Mutational analysis of an antibody Fv against a Bacillota SDR family oxidoreductase

The target was an SDR family NAD(P)-dependent oxidoreductase from Bacillota, possibly a single domain of it.

Target sequence: MKNILITGAANGIGYYLARQLLSEGYNVTVLDLKTDNLSSLCEEYDSLFSLTCDVRDLKQMEICVSKSVKKYGSIDCAVHNA

Starting Fv, numbered sequentially along each chain: VH: QVQLVQSGAEVKKPGSSVKVSCKASGGTFRNSFISWVRQAPGQGLEWMGSIILSYRTANYAQKFQGRVTITADESTSTAYMELSSLRSEDTAVYYCARKDSSGNQHWGQGTLVTVSS VL: DIQMTQSPSSVSASVGDRVTITCRASQGTIYRVNWYQQKPGKAPKLLIYAASNLESGVPSRFSGSGSGTDFTLTISSLQPEDFATYYCQQPGKVRTFGQGTKVEIK

A model of the two together, with the target as the first chain:
Amino acid sequence: MKNILITGAANGIGYYLARQLLSEGYNVTVLDLKTDNLSSLCEEYDSLFSLTCDVRDLKQMEICVSKSVKKYGSIDCAVHNA
Amino acid sequence: QVQLVQSGAEVKKPGSSVKVSCKASGGTFRNSFISWVRQAPGQGLEWMGSIILSYRTANYAQKFQGRVTITADESTSTAYMELSSLRSEDTAVYYCARKDSSGNQHWGQGTLVTVSS
Amino acid sequence: DIQMTQSPSSVSASVGDRVTITCRASQGTIYRVNWYQQKPGKAPKLLIYAASNLESGVPSRFSGSGSGTDFTLTISSLQPEDFATYYCQQPGKVRTFGQGTKVEIK
Repeated sequence: MKNILITGAANGIGYYLARQLLSEGYNVTVLDLKTDNLSSLCEEYDSLFSLTCDVRDLKQMEICVSKSVKKYGSIDCAVHNA
Repeated sequence: QVQLVQSGAEVKKPGSSVKVSCKASGGTFRNSFISWVRQAPGQGLEWMGSIILSYRTANYAQKFQGRVTITADESTSTAYMELSSLRSEDTAVYYCARKDSSGNQHWGQGTLVTVSS
Repeated sequence: DIQMTQSPSSVSASVGDRVTITCRASQGTIYRVNWYQQKPGKAPKLLIYAASNLESGVPSRFSGSGSGTDFTLTISSLQPEDFATYYCQQPGKVRTFGQGTKVEIK
């Protein structure tokens, strides 16, 4: 199962991309400053993993990437949409 | 740290309604949903419906459409399931379960509802 | 709503045996199933989500696979604590369970 990481996916184009990837059977990690908008995707798709992350902060990014790798394995694709 | 505490056992007459509560403590109410699952004695698990806590949007199994209402109160971190027009076959243990976007799942202790005349 | 049919209804097995449980959806689905374990008097416990992801704290002897209509839970070497009833579940907004498979001591 491929692990896709997306920044800025709580709204807009990133949200649409996350939803499409989940529907295709990927594991998806979303990093955003706010994750409240992801409740509907969380209800529908069990392979969504969302983390509150300020992508401008390298230490937070390292922690969040590590959590995604621990959960789903190596990241197969990263999309920087933030 | 997340715990779900359900209301106590109830004995009901046929034709009445029951409302079971499920209070969440720990974690955030947002970015999560509560499911309701029942299990009749000696039977399998039966999903009844769910609610997204922040939106209060509910989805129901077709079997229970029209008899079940699932609601939530964000101020008390409590979800409710109300089942109307009770029949003897509604005798079951009713569970709530919470899942959040961090991948955690927690179950309540179950509430026995007995429907008898 | 999609119906989920498990096979077999029960399995009589010994410690160390390999146990395979299957789950079939009534029609093809983009959703990958979850697997739950339940012991008497206890709430169900999630083992596998999205067909093959192992829930945190679940032993590696549990594995899942499948897509479309056919899904499998495998216990590679049955342990005493694994005697329980197992349920598959179609996820999504409507979350139908299979009827269950009881794994019993031989």

All structures and effects on binding were computed, and none was measured.

1. The first design carried lysine in place of heavy Tyr55 and leucine in place of heavy Ser101, and predicted affinity rose. Both original residues had only grazed the target. In CDR-H2, Lys55 hydrogen-bonded to target Ser40, while in CDR-H3, Leu101 packed against target Thr35, Leu38 and Cys42 and paired its backbone with that of target Ser50. Either mutation could have been responsible, and both entered the parent sequence.

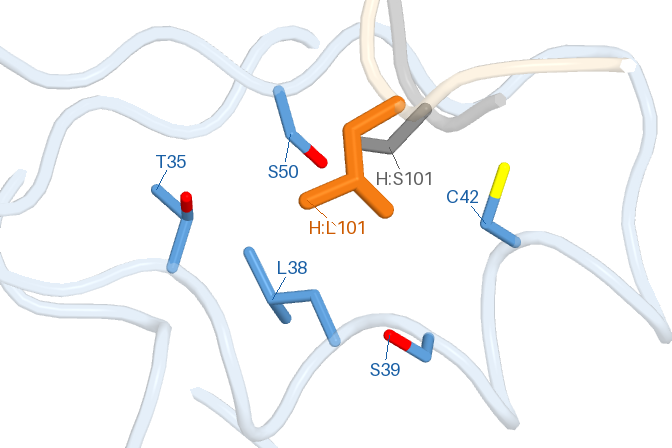
Leucine in place of heavy Ser101 beside target Thr35, Leu38, Cys42 and Ser50, with the old side chain gray, the new one orange and the target blue. Here and below, any dashes link polar atoms that lie close in one sampled model; a bond that most other predictions lack is treated as absent in the text.

2. Alanine in place of light Pro91, in CDR-L3, was predicted to improve binding and was retained. The contacts did not explain this: both residues merely brushed target Asp46, and hydrogen bonds from heavy Lys55 to target Ser40 and from the light Gly92 backbone to target Glu44 disappeared. Removing proline's backbone constraint may have let the loop settle more favorably.

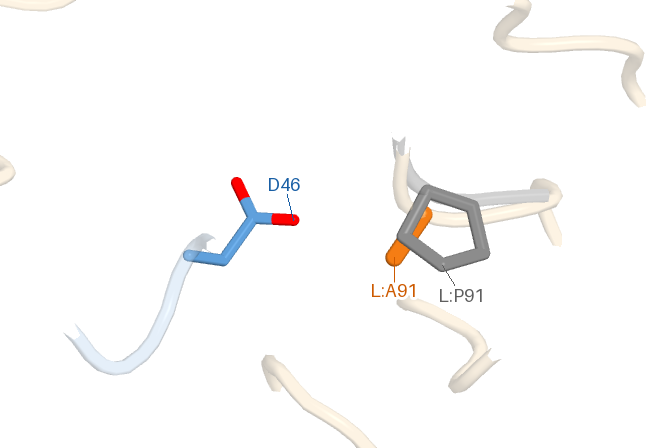
Alanine in place of light Pro91, with target Asp46.

3. With lysine in place of heavy Asn59 and glutamate in place of light Arg32, predicted affinity fell sharply, and the parent sequence stood. Asn59 had hydrogen-bonded to target Glu43, whereas Arg32 had no consistent partner. The variant could not be placed reliably. Losing that bond, or bringing a carboxylate toward an acidic surface, could have accounted for the fall.

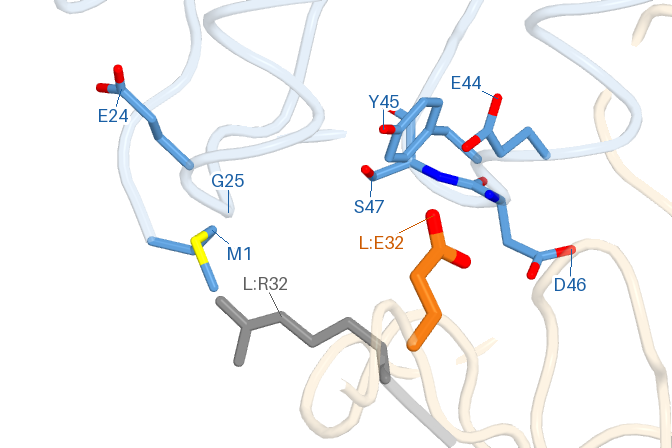
Glutamate in place of light Arg32, superimposed on the earlier pose near target Glu24, Glu44 and Asp46.

4. Asparagine in place of light Arg32, combined with arginine in place of light Ala91, was predicted to impair binding severely and was discarded. Asn32 made only glancing contact. Unlike the small alanine, Arg91 reached the backbone of target Glu43 and formed a salt bridge with target Asp46. However, light Arg95 switched its salt bridge from Asp46 to Glu43, and light Lys93 lost its packing on target Glu43 and Glu44. The new arginine may thus have displaced a better arrangement.

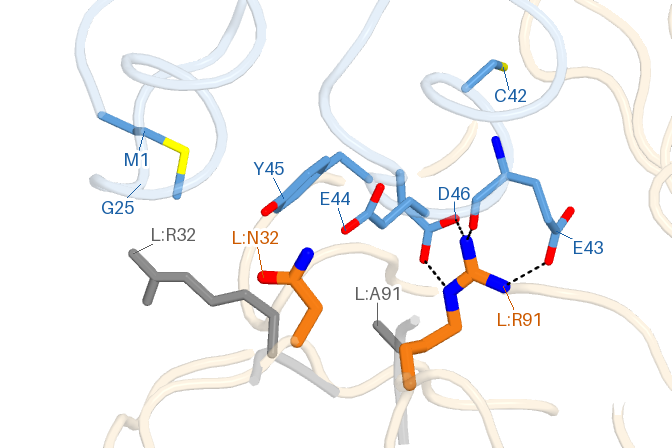
Arginine in place of light Ala91 and asparagine in place of light Arg32, with target Glu43, Glu44, Tyr45 and Asp46.

5. Histidine in place of light Arg95 caused a large fall in predicted affinity and was rejected. This CDR-L3 arginine had donated a hydrogen bond to the backbone of target Glu43 and formed a salt bridge with target Asp46. No dependable pose emerged for the variant. Histidine, shorter and mostly uncharged, presumably could not serve both roles.

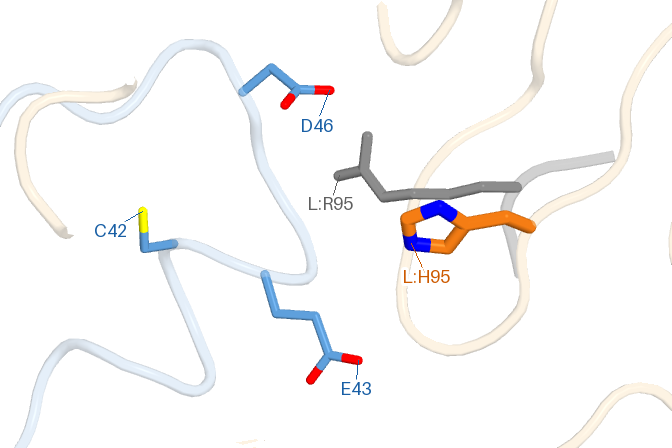
Histidine in place of light Arg95, with target Cys42, Glu43 and Asp46.

6. The next design had threonine in place of light Ser52 and tyrosine in place of light Arg95. It was predicted to bind far more weakly and was dropped. Ser52, in CDR-L2, had only skimmed target Met1. Although the variant's pose was uncertain, design 5 pointed to the loss of arginine as the likelier cause, since tyrosine offers no positive charge to target Asp46.

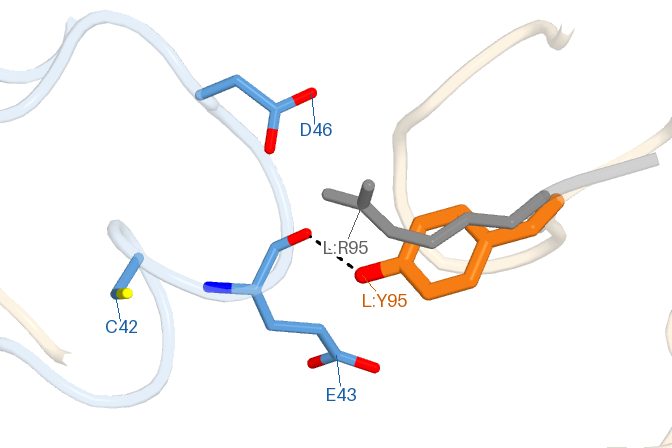
Tyrosine in place of light Arg95, with target Cys42, Glu43 and Asp46.

7. Threonine in place of heavy Leu101 left predicted affinity essentially unchanged, so leucine stayed. Threonine gave up packing against target Thr35 and Cys42, but kept target Leu38 and the backbone pairing with target Ser50, to which it added further hydrogen bonding. Polar contact apparently compensated for the smaller nonpolar surface.

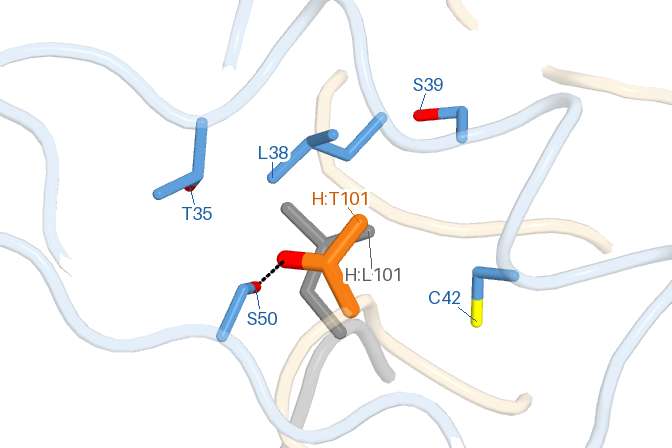
Threonine in place of heavy Leu101, with target Thr35, Leu38, Cys42 and Ser50.

8. Glutamate in place of heavy Ser102, in CDR-H3, raised predicted affinity and joined the parent sequence. Serine had rested against target Phe49 and hydrogen-bonded to the backbone of target Ser50. Glutamate lost that bond but lay across both Phe49 and Leu51 of the target strand. No salt bridge appeared, suggesting that its length mattered more than its charge.

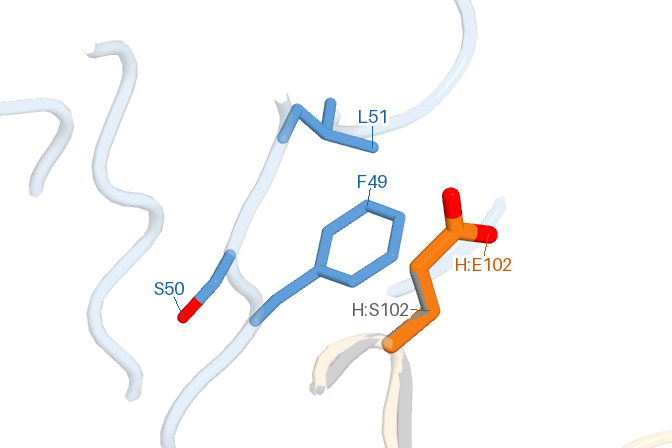
Glutamate in place of heavy Ser102, with target Phe49, Ser50 and Leu51.

9. Aspartate in place of heavy Ile52 made no appreciable difference to predicted binding and was not adopted. This CDR-H2 isoleucine had packed against Ser40 and Glu43 of a target helix. Aspartate hydrogen-bonded to target Ser39 but brought its negative charge close to Glu43. The new bond, with small gains elsewhere, may have offset the repulsion.

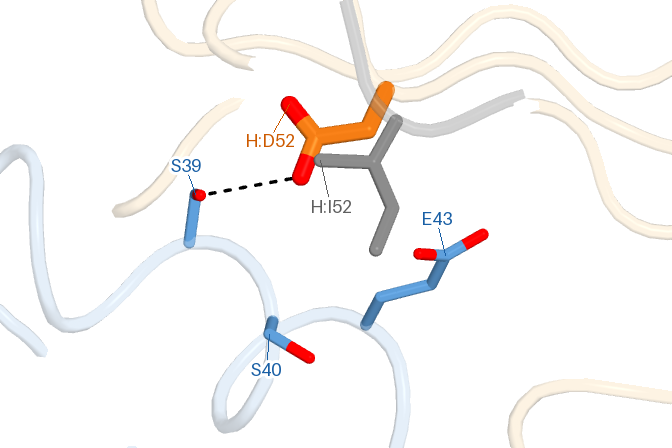
Aspartate in place of heavy Ile52, with target Ser39, Ser40 and Glu43.

10. With isoleucine in place of heavy Ser54, predicted affinity held steady, and the parent sequence was kept. A hydrogen bond to target Ser39 gave way to packing against target Asp36, while light Arg32 gained a salt bridge with target Glu44. This CDR-H2 position seemed to accept either a small polar or a branched nonpolar residue.

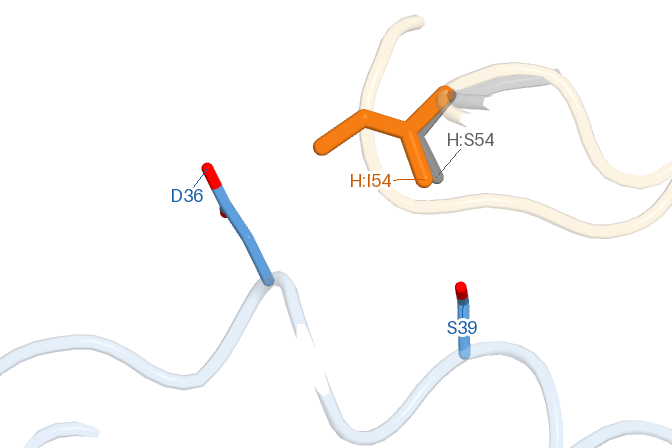
Isoleucine in place of heavy Ser54, with target Asp36 and Ser39.

11. This design combined lysine in place of heavy Ser50 with valine in place of light Ile30, leucine in place of light Gly92 and asparagine in place of light Lys93. Predicted affinity fell, and it was set aside. Lys50 replaced serine's hydrogen bond to target Glu43 with a salt bridge, but heavy Asn59 lost its own bond to that glutamate. Val30 remained peripheral, Leu92 found no partner, and Asn93 lacked lysine's packing against target Glu44. The added charge pairing apparently did not cover these losses.

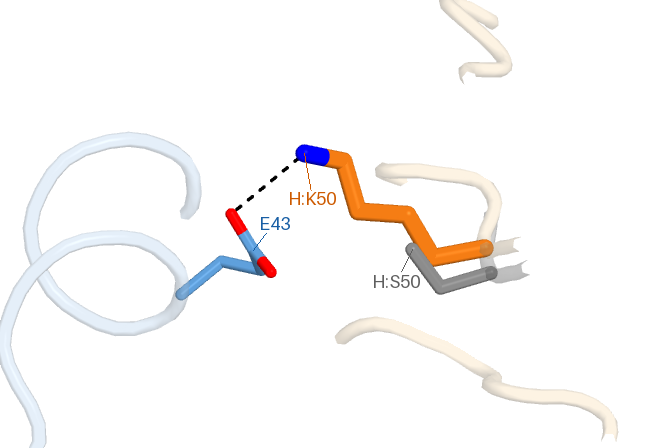
Lysine in place of heavy Ser50, with target Glu43.

12. Tyrosine in place of heavy Phe33, arginine in place of heavy Ser50, glutamate in place of heavy Ser54 and glutamate in place of light Tyr31 were together predicted to impair binding greatly, and none was kept. Arg50 formed a salt bridge with target Glu43, and heavy Asn59 again lost its bond there. Tyr33 retained contact with Glu43 but not target Cys42. Glu54 forfeited the bond to target Ser39, and light Glu31 gave up tyrosine's contacts with target Glu44 and Tyr45. Both new carboxylates may have been unwelcome near acidic target residues.

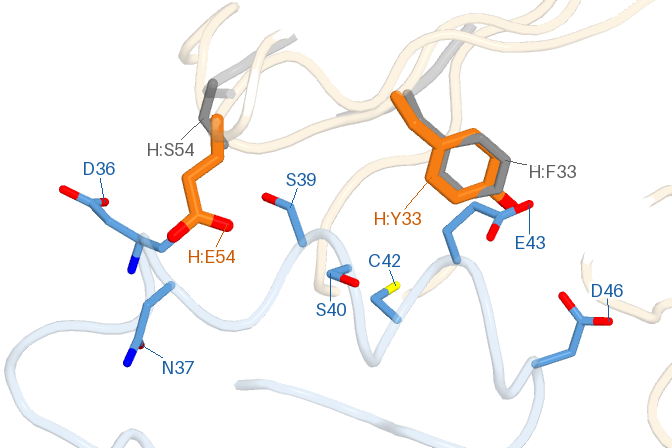
Tyrosine in place of heavy Phe33 and glutamate in place of heavy Ser54, with target Asp36, Ser39, Cys42 and Glu43.

13. Valine in place of heavy Phe33, isoleucine in place of heavy Ser54, valine in place of light Ile30 and arginine in place of light Tyr31 raised predicted affinity, and all were carried forward. Val33, in CDR-H1, still packed against target Glu43, and Ile54 met target Asp36. In CDR-L1, Val30 settled against target Glu24, Arg31 lay against target Met1 instead of Glu44 and Tyr45, and the neighboring Arg32 formed a salt bridge with Glu44. Ile54 alone had been neutral, so the gain probably involved the other mutations, though none could be singled out.

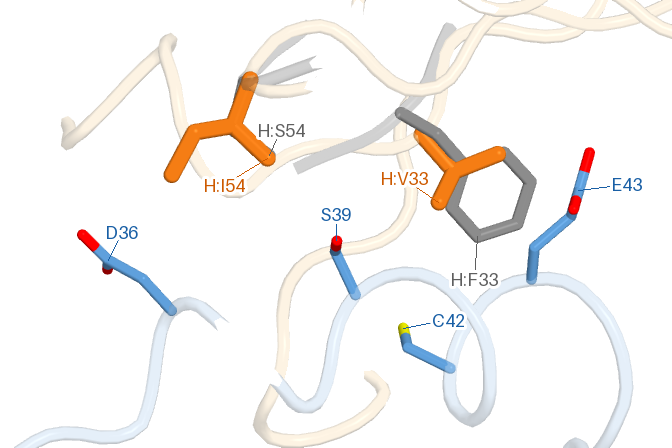
Valine in place of heavy Phe33 and isoleucine in place of heavy Ser54, with target Asp36, Ser39, Cys42 and Glu43.

14. A design with leucine in place of heavy Ile54, valine in place of light Tyr49, valine in place of light Ser52 and tyrosine in place of light Arg95 suffered a steep fall in predicted affinity and was rejected. Leu54 preserved contact with target Asp36, and Val52 reached target Met1. Val49, in the framework, still touched target Asp46 but lost tyrosine's packing against target Tyr72 and hydrogen bond to target Lys71. Tyr95 bonded to the backbone of target Glu43 without a salt bridge to Asp46, again suggesting that charge mattered there.

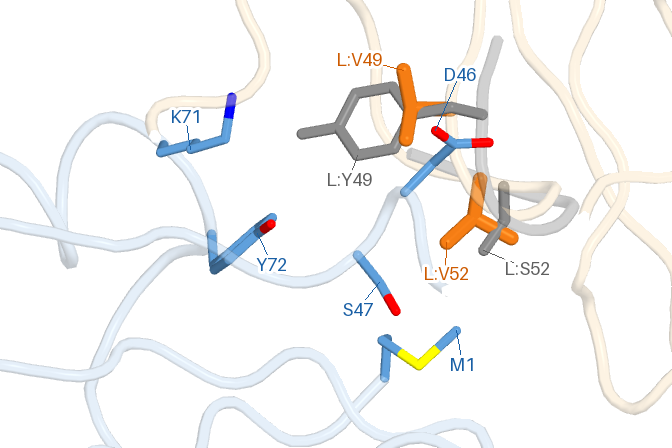
Valine in place of both light Tyr49 and light Ser52, with target Met1, Asp46, Lys71 and Tyr72.

15. Phenylalanine in place of heavy Asn59, in CDR-H2, was predicted to impair binding severely and was not retained. The ring could not reproduce the amide's hydrogen bond to target Glu43 and made no lasting contact. Heavy Ser50 also lost its bond to Glu43, suggesting that Asn59 helped organize the polar contacts around this carboxylate.

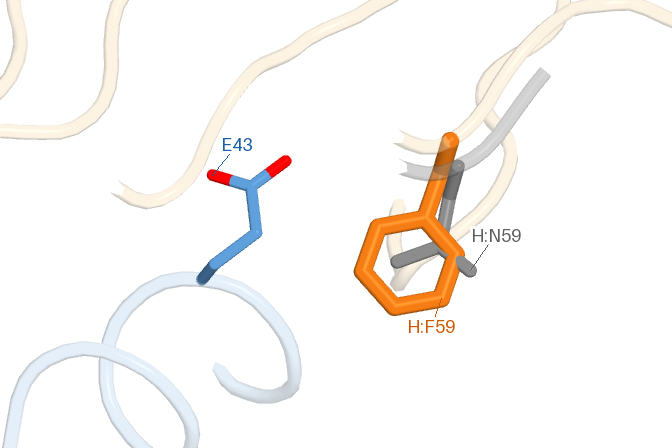
Phenylalanine in place of heavy Asn59, with target Glu43.

16. With aspartate in place of light Val30, tyrosine in place of light Arg31, tryptophan in place of light Tyr49 and arginine in place of light Gly92, predicted affinity fell markedly, and the parent sequence stood. Asp30 lost contact with target Glu24, perhaps through repulsion, while Tyr31 kept target Met1 and Arg92 engaged nothing consistently. Trp49 packed against target Asp46, Ser47 and Tyr72 but lacked the bond to target Lys71. The bond from heavy Asn59 to target Glu43 also vanished, leaving several possible causes.

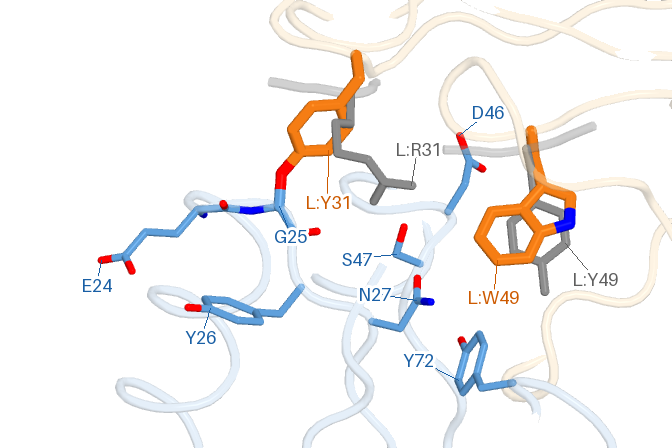
Tryptophan in place of light Tyr49 and tyrosine in place of light Arg31, with target Glu24, Asp46, Ser47 and Tyr72.

17. Glycine in place of light Ser52 was predicted to be neutral, and serine remained. Neither residue held a persistent contact with the target, so there was probably little to lose.

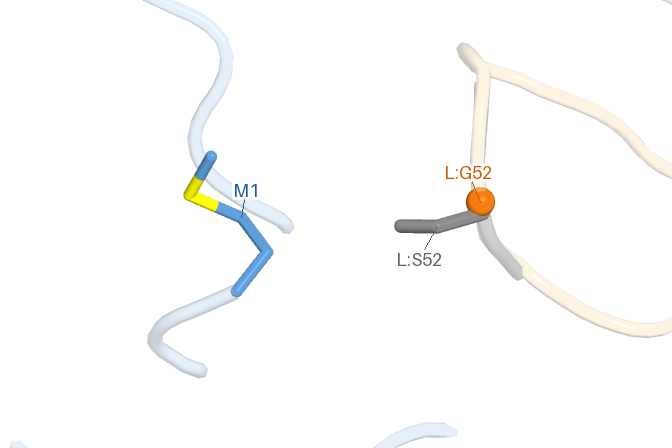
Glycine in place of light Ser52, with target Met1.

18. Arginine in place of heavy Val33, aspartate in place of heavy Lys55, leucine in place of heavy Lys99 and valine in place of light Tyr49 greatly lowered predicted affinity and were discarded. Arg33 formed salt bridges with target Glu43 and Asp46. However, Leu99, in CDR-H3, lost lysine's salt bridge with Asp46 and its bond to the backbone of target Cys42. Asp55 lost the bond to target Ser40, Val49 again missed target Lys71 and Tyr72, and heavy Arg30 parted from target Asp36. These losses evidently outweighed the new ion pairs.

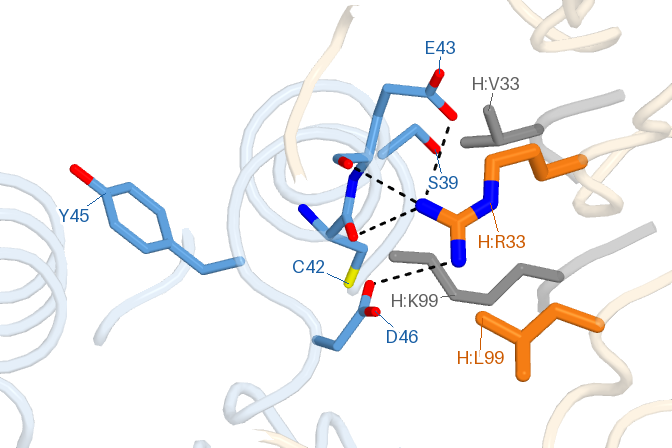
Arginine in place of heavy Val33 and leucine in place of heavy Lys99, with target Cys42, Glu43 and Asp46.

Design 13 was the best overall, with a confidently modelled interface and far higher predicted affinity than the starting Fv. It carried heavy Val33, Ile54, Lys55, Leu101 and Glu102, and light Val30, Arg31 and Ala91.

Final sequence: VH: QVQLVQSGAEVKKPGSSVKVSCKASGGTFRNSVISWVRQAPGQGLEWMGSIILIKRTANYAQKFQGRVTITADESTSTAYMELSSLRSEDTAVYYCARKDLEGNQHWGQGTLVTVSS VL: DIQMTQSPSSVSASVGDRVTITCRASQGTVRRVNWYQQKPGKAPKLLIYAASNLESGVPSRFSGSGSGTDFTLTISSLQPEDFATYYCQQAGKVRTFGQGTKVEIK

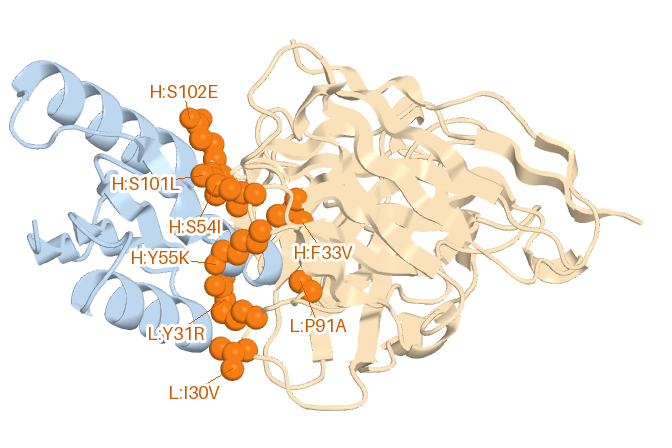
The final complex, with the target pale blue, the Fv pale orange and the side chains that differ from the start as orange spheres.

The predictions favored an interface centered on target Glu43 and Asp46. Glu43 was best served by neutral hydrogen-bond donors at heavy Asn59 and Ser50, and Asp46 by positive charges at light Arg95 and heavy Lys99, supported by light Asn34. The evidence was clearest for Asn59 and Arg95, each of which was replaced alone at a large predicted cost. Light Tyr49 also appeared valuable, offering a ring to target Tyr72 and a hydroxyl to target Lys71, although it was never changed alone.

Around this core, the predictions favored alanine over proline at light 91, a longer side chain at heavy 102 to cover target Phe49 and Leu51, and leucine or threonine at heavy 101 against target Leu38 and Ser50. Heavy Arg30 and light Arg32 supplied charge partners for target Asp36 and Glu44, while heavy 52, heavy 54 and light 52 tolerated some variation. The predictions argued against acidic residues in CDR-L1 and against extra lysines or arginines around target Glu43 and Asp46. Both were tried only alongside other mutations, but every design that crowded this core with a new basic residue had lower predicted affinity, even when it gained a salt bridge.